# Mutating a nanobody against ribosomal protein L29

The target is 50S ribosomal protein L29 from a Planctomycetaceae bacterium: MSTNVEPAATMTVTLDGEERAELLHLVEQTLSDTRIEVHRTHTPDYRAQVIHREELLRRLLQKLRPPSA

The starting nanobody, numbered sequentially along its chain, is: QVQLVESGGGLVQTGGSLRLSCAASGRSISTYAMGWFRQAPGKEREFVSSIDWLGDRTFYANSVKGRFTISRDNAKNTVYLQMNSLKAEDTAVYYCAAKKSLLFFGPAEDRYDYWGQGTQVTVSS

Backbone model:
């Protein structure tokens, strides 16, 4: 039973194996680029935005990776 | 390959508003991050604002937050800077800049490859 506490903020999608693999590759590549951008960014407020994007990409990666169990 | 032409500058009193436009030609800016920079006489060019390729993420220099709004219309190949509550220290030549990027739109000017020739904004008291 799911709890519906966010009326417009969530969605569910179904991916086949090829779609999941492609999206995983894109997220991993983007995460790598984003980590480099964090190191290259010296303006504190913009750097904070890039760090937040890194966090979001890591959460996406967790959702896309096969469960370790 | 991308030519940028700014317009909309002029003379305005303190507290007034101006809207700058940056018309791009040669290529669509739909895969470009866009920025506005400015240079006052005798000063180095400084970052004002930037916007990602889709227009849904923006960044502003602290000196203009809450007063300036960057936007884009990819169908018109144009970027805008709405400047409200103008101050004397906003007097500068304003430059539009572009970089081909789907990911980042940061304030470092050395990351921008294409530049316009600028439009003068003068804020008088």
């Amino acid at each position: 039973m799911s709890t519906n506490v966010e009326p417009a903020a969530t969605m569910t999608v179904t991916l086949d194996g090829e779609e999941r693999a492609e999206l995983l590759h894109l997220v991993e590549q983007t995460l790598s680029d984003t980590r480099i951008e964090v190191h290259r960014t010296h303006t504190p407020d913009y750097r904070a935005q890039v760090i937040h994007r890194e966090e979001l990409l890591r959460r996406l990666l967790q959702k896309l990776r096969p469960p370790s169990a | 390959q991308v030519q940028l032409v700014e317009s909309g500058g002029g003379l305005v009193q303190t507290g007034g508003s101006l809207r700058l436009s940056c018309a791009a030609s040669g290529r669509s800016i739909s895969t470009y991050a866009m920025g506005w920079f400015r240079q006052a006489p005798g000063k180095e060019r400084e970052f004002v604002s930037s916007i990602d390729w889709l227009g849904d993420r923006t960044f502003y220099a602290n000196s203009v937050k809450g007063r300036f709004t960057i936007s884009r219309d990819n169908a018109k190949n144009t970027v805008y800077l709405q400047m409200n509550s103008l101050k004397a220290e906003d007097t500068a030549v304003y430059y539009c800049a572009a970089k081909k990027s789907l990911l980042f739109f940061g304030p470092a000017e050395d990351r921008y490859d294409y530049w316009g020739q600028g439009t003068q904004v003068t804020v008088s008291s």

Every structure and binding outcome here is a computed prediction, and none is measured.

## CDR3 along the target's helices

The first variant is L103Y/G106F, in the nanobody's CDR3 loop. L103 rests against target D33 and makes a backbone hydrogen bond to target R53, while G106 makes one to target Y46. The variant scores far below the starting design, which remains the baseline. It cannot be placed reliably on the target; either new ring may be too bulky.

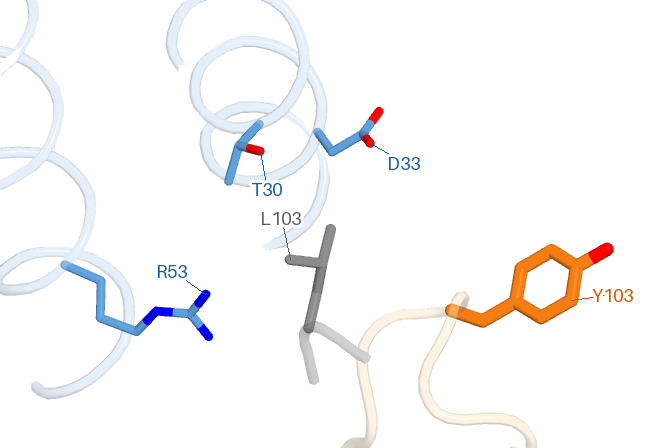
L103Y is laid onto the baseline pose near target T30, D33 and R53, with the old side chain gray, the new one orange and target residues blue. The close-ups each come from a single predicted structure, whose polar contacts are dashed; some don't hold up in repeat predictions, and the text doesn't count them.

P107E replaces a proline that sits against target T43 and Y46. In silico, it underperforms the baseline by a wide margin. No dependable pose emerges, perhaps because glutamate supplies neither proline's compact nonpolar surface nor its restraint on the backbone.

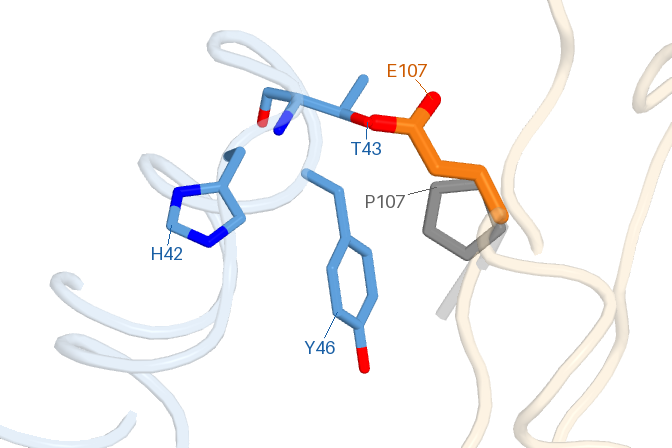
P107E is overlaid on the baseline pose beside target H42, T43 and Y46.

A33T/L103G changes a CDR1 alanine with no lasting target contact, along with the leucine beside target D33 and R53. This pair scores far below the baseline, and its position on the target is uncertain. Glycine may cost packing and loosen CDR3, though A33T could also contribute.

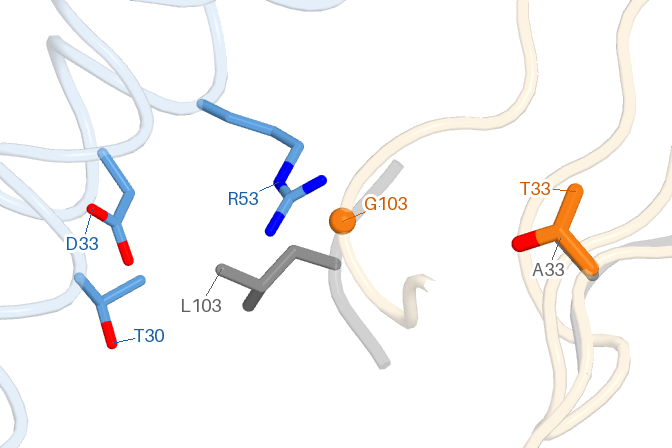
A33T/L103G is superimposed on the baseline pose, with target T30, D33 and R53.

## CDR3 near target residues 37 to 43

A108E puts an acid in place of an alanine that makes no consistent contact. The variant scores about level with the baseline and is not kept. E108 lies against target T41 and hydrogen-bonds to it and to the backbone of target H42. These bonds may only just repay the cost of drawing a charged group out of water.

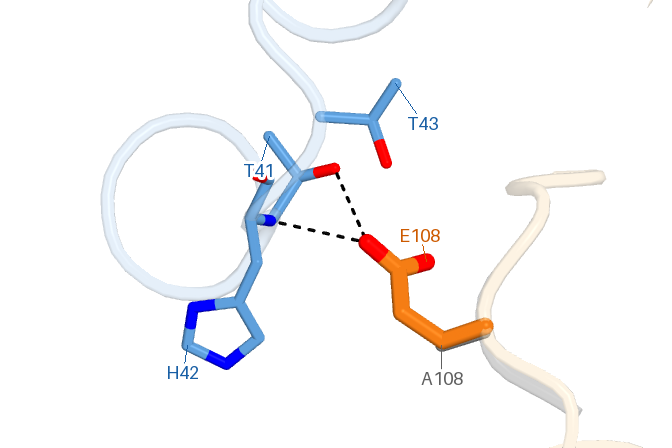
A108E is shown with target T41, H42 and T43.

R111Y removes an arginine that forms a salt bridge with target E37 but also lies near the positive target R40. The result is essentially a tie, so the baseline keeps R111. The tyrosine makes no steady contact, and losing an attraction together with a repulsion plausibly evens out.

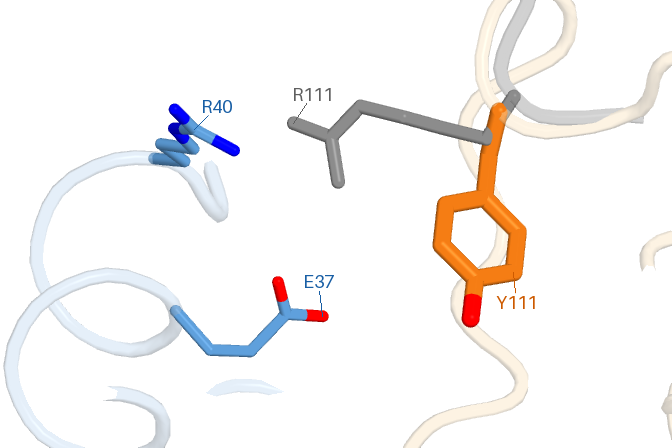
R111Y appears alongside target E37 and R40.

## CDR3 from target D33 to Y46

L103V shortens the residue that touches target D33 and bonds through its backbone to target R53. It outperforms the baseline in silico and is carried forward. V103 nestles against both D33 and E37 of the target. Elsewhere, binder F105 gains contact with target Q49, and binder G106 loses its hydrogen bond to target Y46. A compact, branched side chain may seat the loop better while retaining packing that glycine cannot offer.

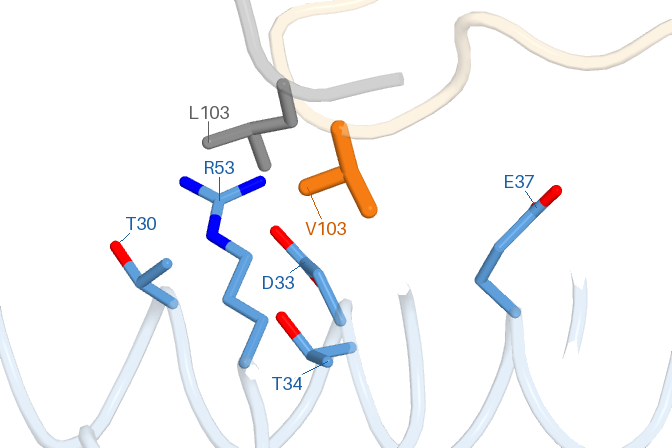
L103V is shown among target T30, D33, T34, E37 and R53.

K100E/A108E changes two CDR3 residues that have no steady hold on the target. The pair scores above the L103V baseline, and both mutations are kept. E100 still makes no regular contact. E108 lies against target T41 and hydrogen-bonds to target T41, T43 and the H42 backbone, whose hydroxyl and amide donors suit a carboxylate. Since A108E alone was neutral in the starting design, the gain could come from K100E, from a better fit of E108 alongside V103, or from both.

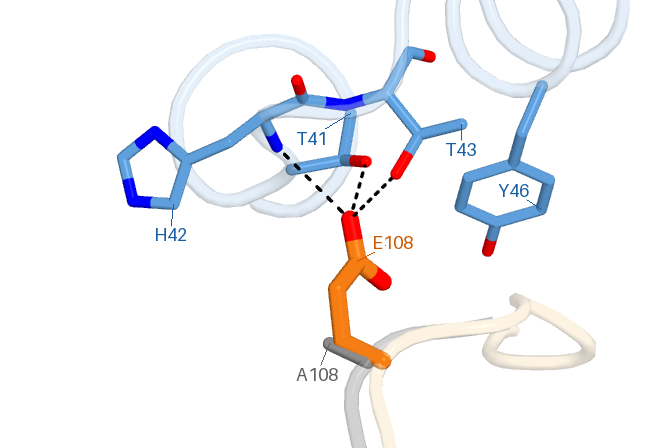
A108E is drawn with target T41, H42, T43 and Y46.

On the K100E/L103V/A108E baseline, G106M adds a long side chain where glycine only grazes target Y46. The variant underperforms heavily in silico. Methionine merely brushes target E37 and Y46, and its neighbors rearrange. Binder V103 trades its packing against target D33 and E37 for a backbone bond to target R53, binder F104 picks up target D33 and T34, and binder R57 loses its packing with target R53. The added bulk seems to displace the loop.

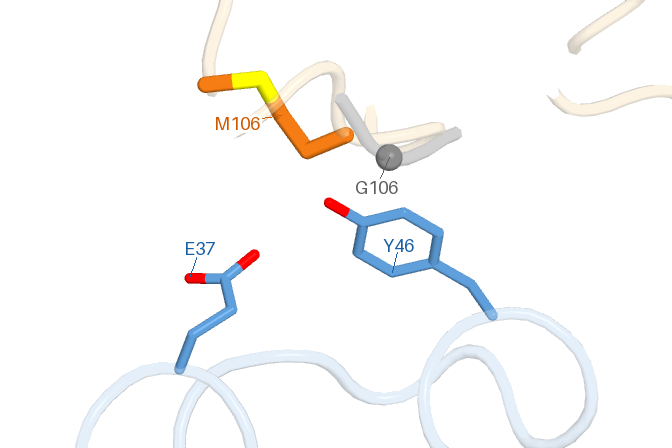
G106M is shown beside target E37 and Y46.

P107G/R111Y replaces the proline against target T43 and Y46, and the arginine that pairs with target E37 and now also leans on target R40. It scores far below the baseline and yields no trustworthy pose. R111Y was neutral on an earlier baseline, so suspicion falls on losing the proline, in keeping with P107E, though P107G is not tested alone.

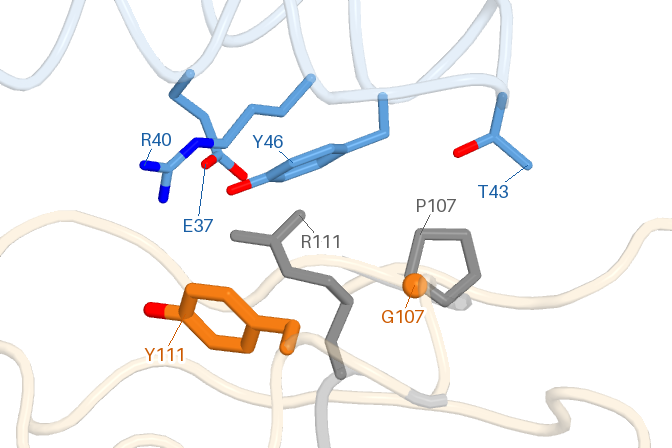
P107G/R111Y appears with target E37, R40, T43 and Y46.

## The aromatic side chains and their neighbors

F105L exchanges a ring that lies against target Y46 and Q49, at a position whose backbone also bonds to that tyrosine. The variant underperforms the baseline in silico. Leucine preserves the interactions with target Y46 but no longer reaches Q49. Binder V103 also loses target E37, while binder T58 gains a backbone bond to target Q49. The broader phenyl ring probably spans this patch better.

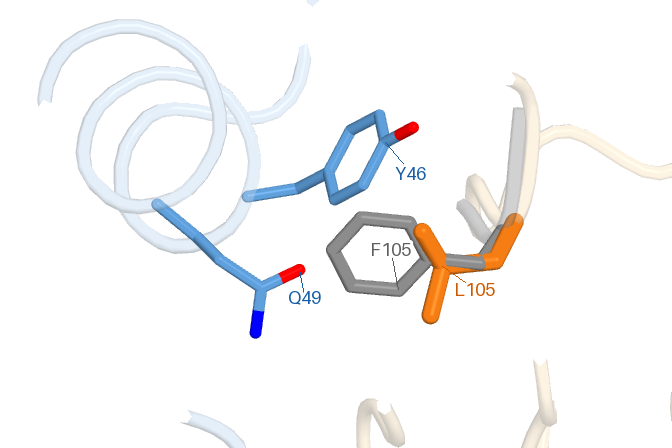
F105L is drawn next to target Y46 and Q49.

In CDR2, F59W enlarges a ring that touches target T43, D45 and Y46. It scores below the baseline. Tryptophan keeps target D45 and Y46 but exchanges T43 for Q49, and binder F105 loses its own contact with that glutamine. The larger ring may be competing with F105 for the same surface.

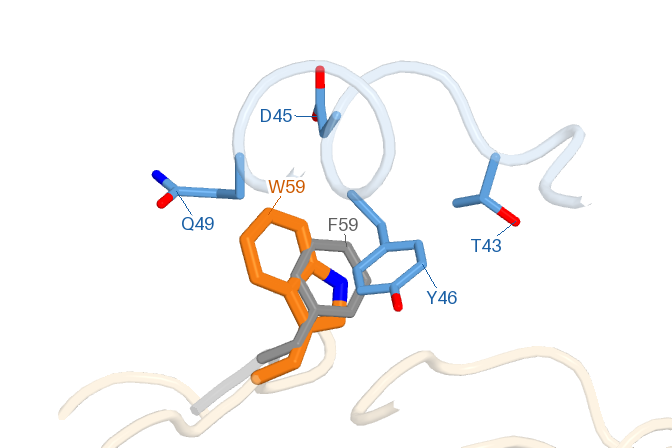
F59W is shown with target T43, D45, Y46 and Q49.

F104M/F105L removes adjacent CDR3 rings, the first against target E37 and the second against target Y46 and Q49. In silico, the baseline far outperforms this variant. M104 only skims target E37 and Y46, and L105 holds target Y46 without Q49. Backbone bonds return from binder V103 to target R53 and from binder G106 to target Y46, but apparently cannot replace the aromatic packing. The drop exceeds that of F105L alone, suggesting that F104 matters too.

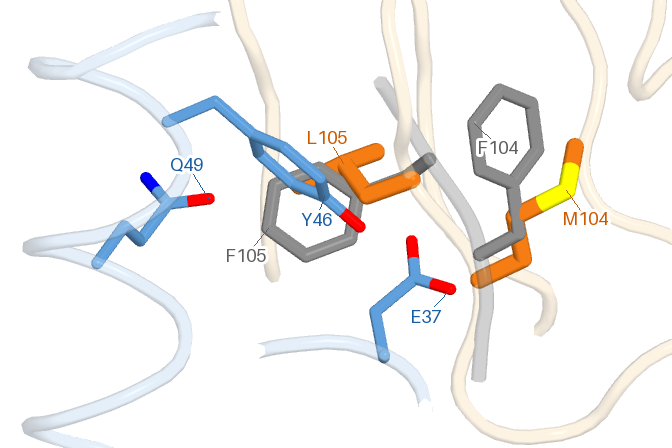
F104M/F105L appears beside target E37, Y46 and Q49.

G106I puts a branched side chain on the glycine that lightly touches target Y46. The variant scores far below the baseline. Isoleucine makes only glancing contact with target E37 and Y46, while binder F105 loses target Q49. These small changes hardly explain so large a drop, but together with G106M the result suggests that the loop needs glycine's size or backbone freedom.

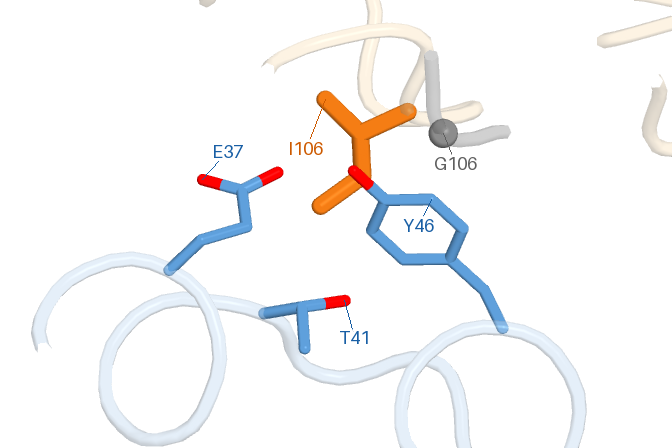
G106I is drawn with target E37, T41 and Y46.

F104W/R111Q alters the ring resting on target E37 and the arginine that bridges to that same acid beside target R40. The pair underperforms severely in silico. With no reliable pose, the cause is unclear: tryptophan may not fit, and glutamine gives up the salt bridge, although R111Y lost it earlier without evident cost.

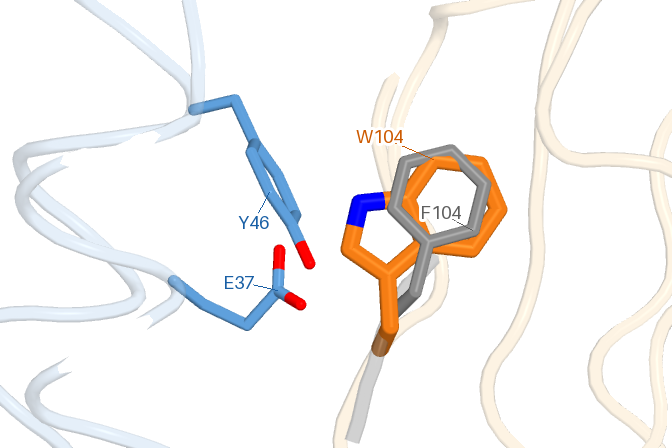
F104W is shown near target E37 and Y46.

F104H/F105L puts histidine in place of the ring against target E37, and leucine in place of the ring spanning target Y46 and Q49. This variant scores far below the baseline, and the prediction settles on no convincing arrangement. It fares worse than F105L alone, so a smaller, more polar ring is probably a poor substitute at 104, at least beside leucine.

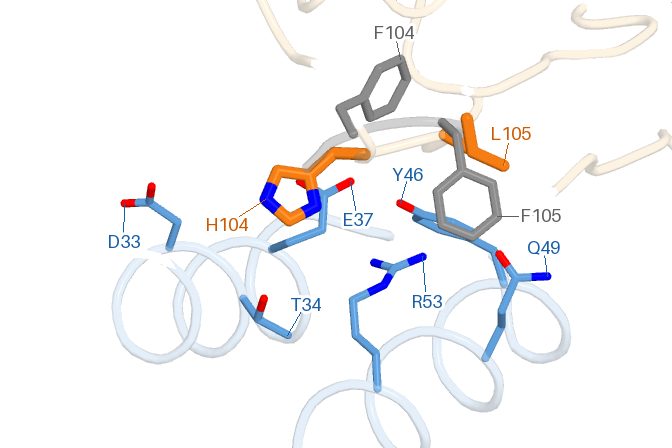
F104H/F105L appears among target D33, T34, E37, Y46, Q49 and R53.

## Target Q49 and the loop from T41 to T43

T58S/E108V changes a CDR2 threonine that just reaches target Q49, and the glutamate bonded to target T41, H42 and T43. It greatly underperforms the baseline in silico. S58 makes a backbone bond to target Q49, while V108 has no persistent contact. Binder K65 gains a salt bridge with target D45, and binder L102 a backbone bond to target R53. Losing the glutamate's hydrogen bonds is a likely cause, but a cost from T58S cannot be excluded.

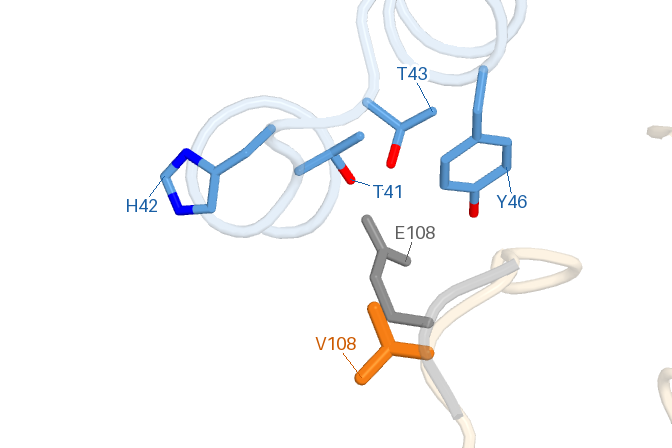
E108V is drawn beside target T41, H42, T43 and Y46.

## The whole interface

The best design carries K100E/L103V/A108E. It scores far above the starting nanobody, and its interface is predicted with moderate confidence.

Its sequence is: QVQLVESGGGLVQTGGSLRLSCAASGRSISTYAMGWFRQAPGKEREFVSSIDWLGDRTFYANSVKGRFTISRDNAKNTVYLQMNSLKAEDTAVYYCAAKESLVFFGPEEDRYDYWGQGTQVTVSS

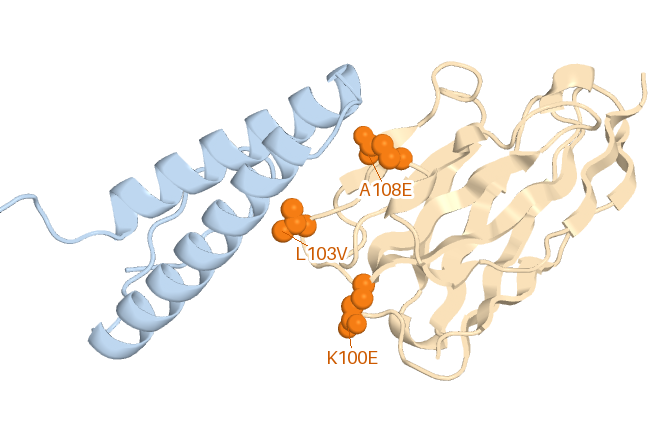
The final complex shows the target in pale blue and the binder in pale orange, with side chains that differ from the start as orange spheres.

The predictions favor a binder that surrounds target Y46 with F59, F105 and P107, and meets the helix bearing target D33 and E37 with a compact V103 and an aromatic F104. They favor glycine at binder position 106, and glutamate at 108 to accept hydrogen bonds from the target's T41 to T43 loop, though the gain appears only in the company of E100 and V103. Binder R111 pairs with target E37 but looks replaceable, at least in the starting design.

They disfavor bulk at binder position 106, loss of the proline at 107, a larger ring at 59 and leucine at 105, and every variant that replaces F104 scores far lower. Although this target surface is rich in charged and polar residues, predicted binding seems to depend more on well-sized side chains and CDR3 shape than on simply adding polar contacts.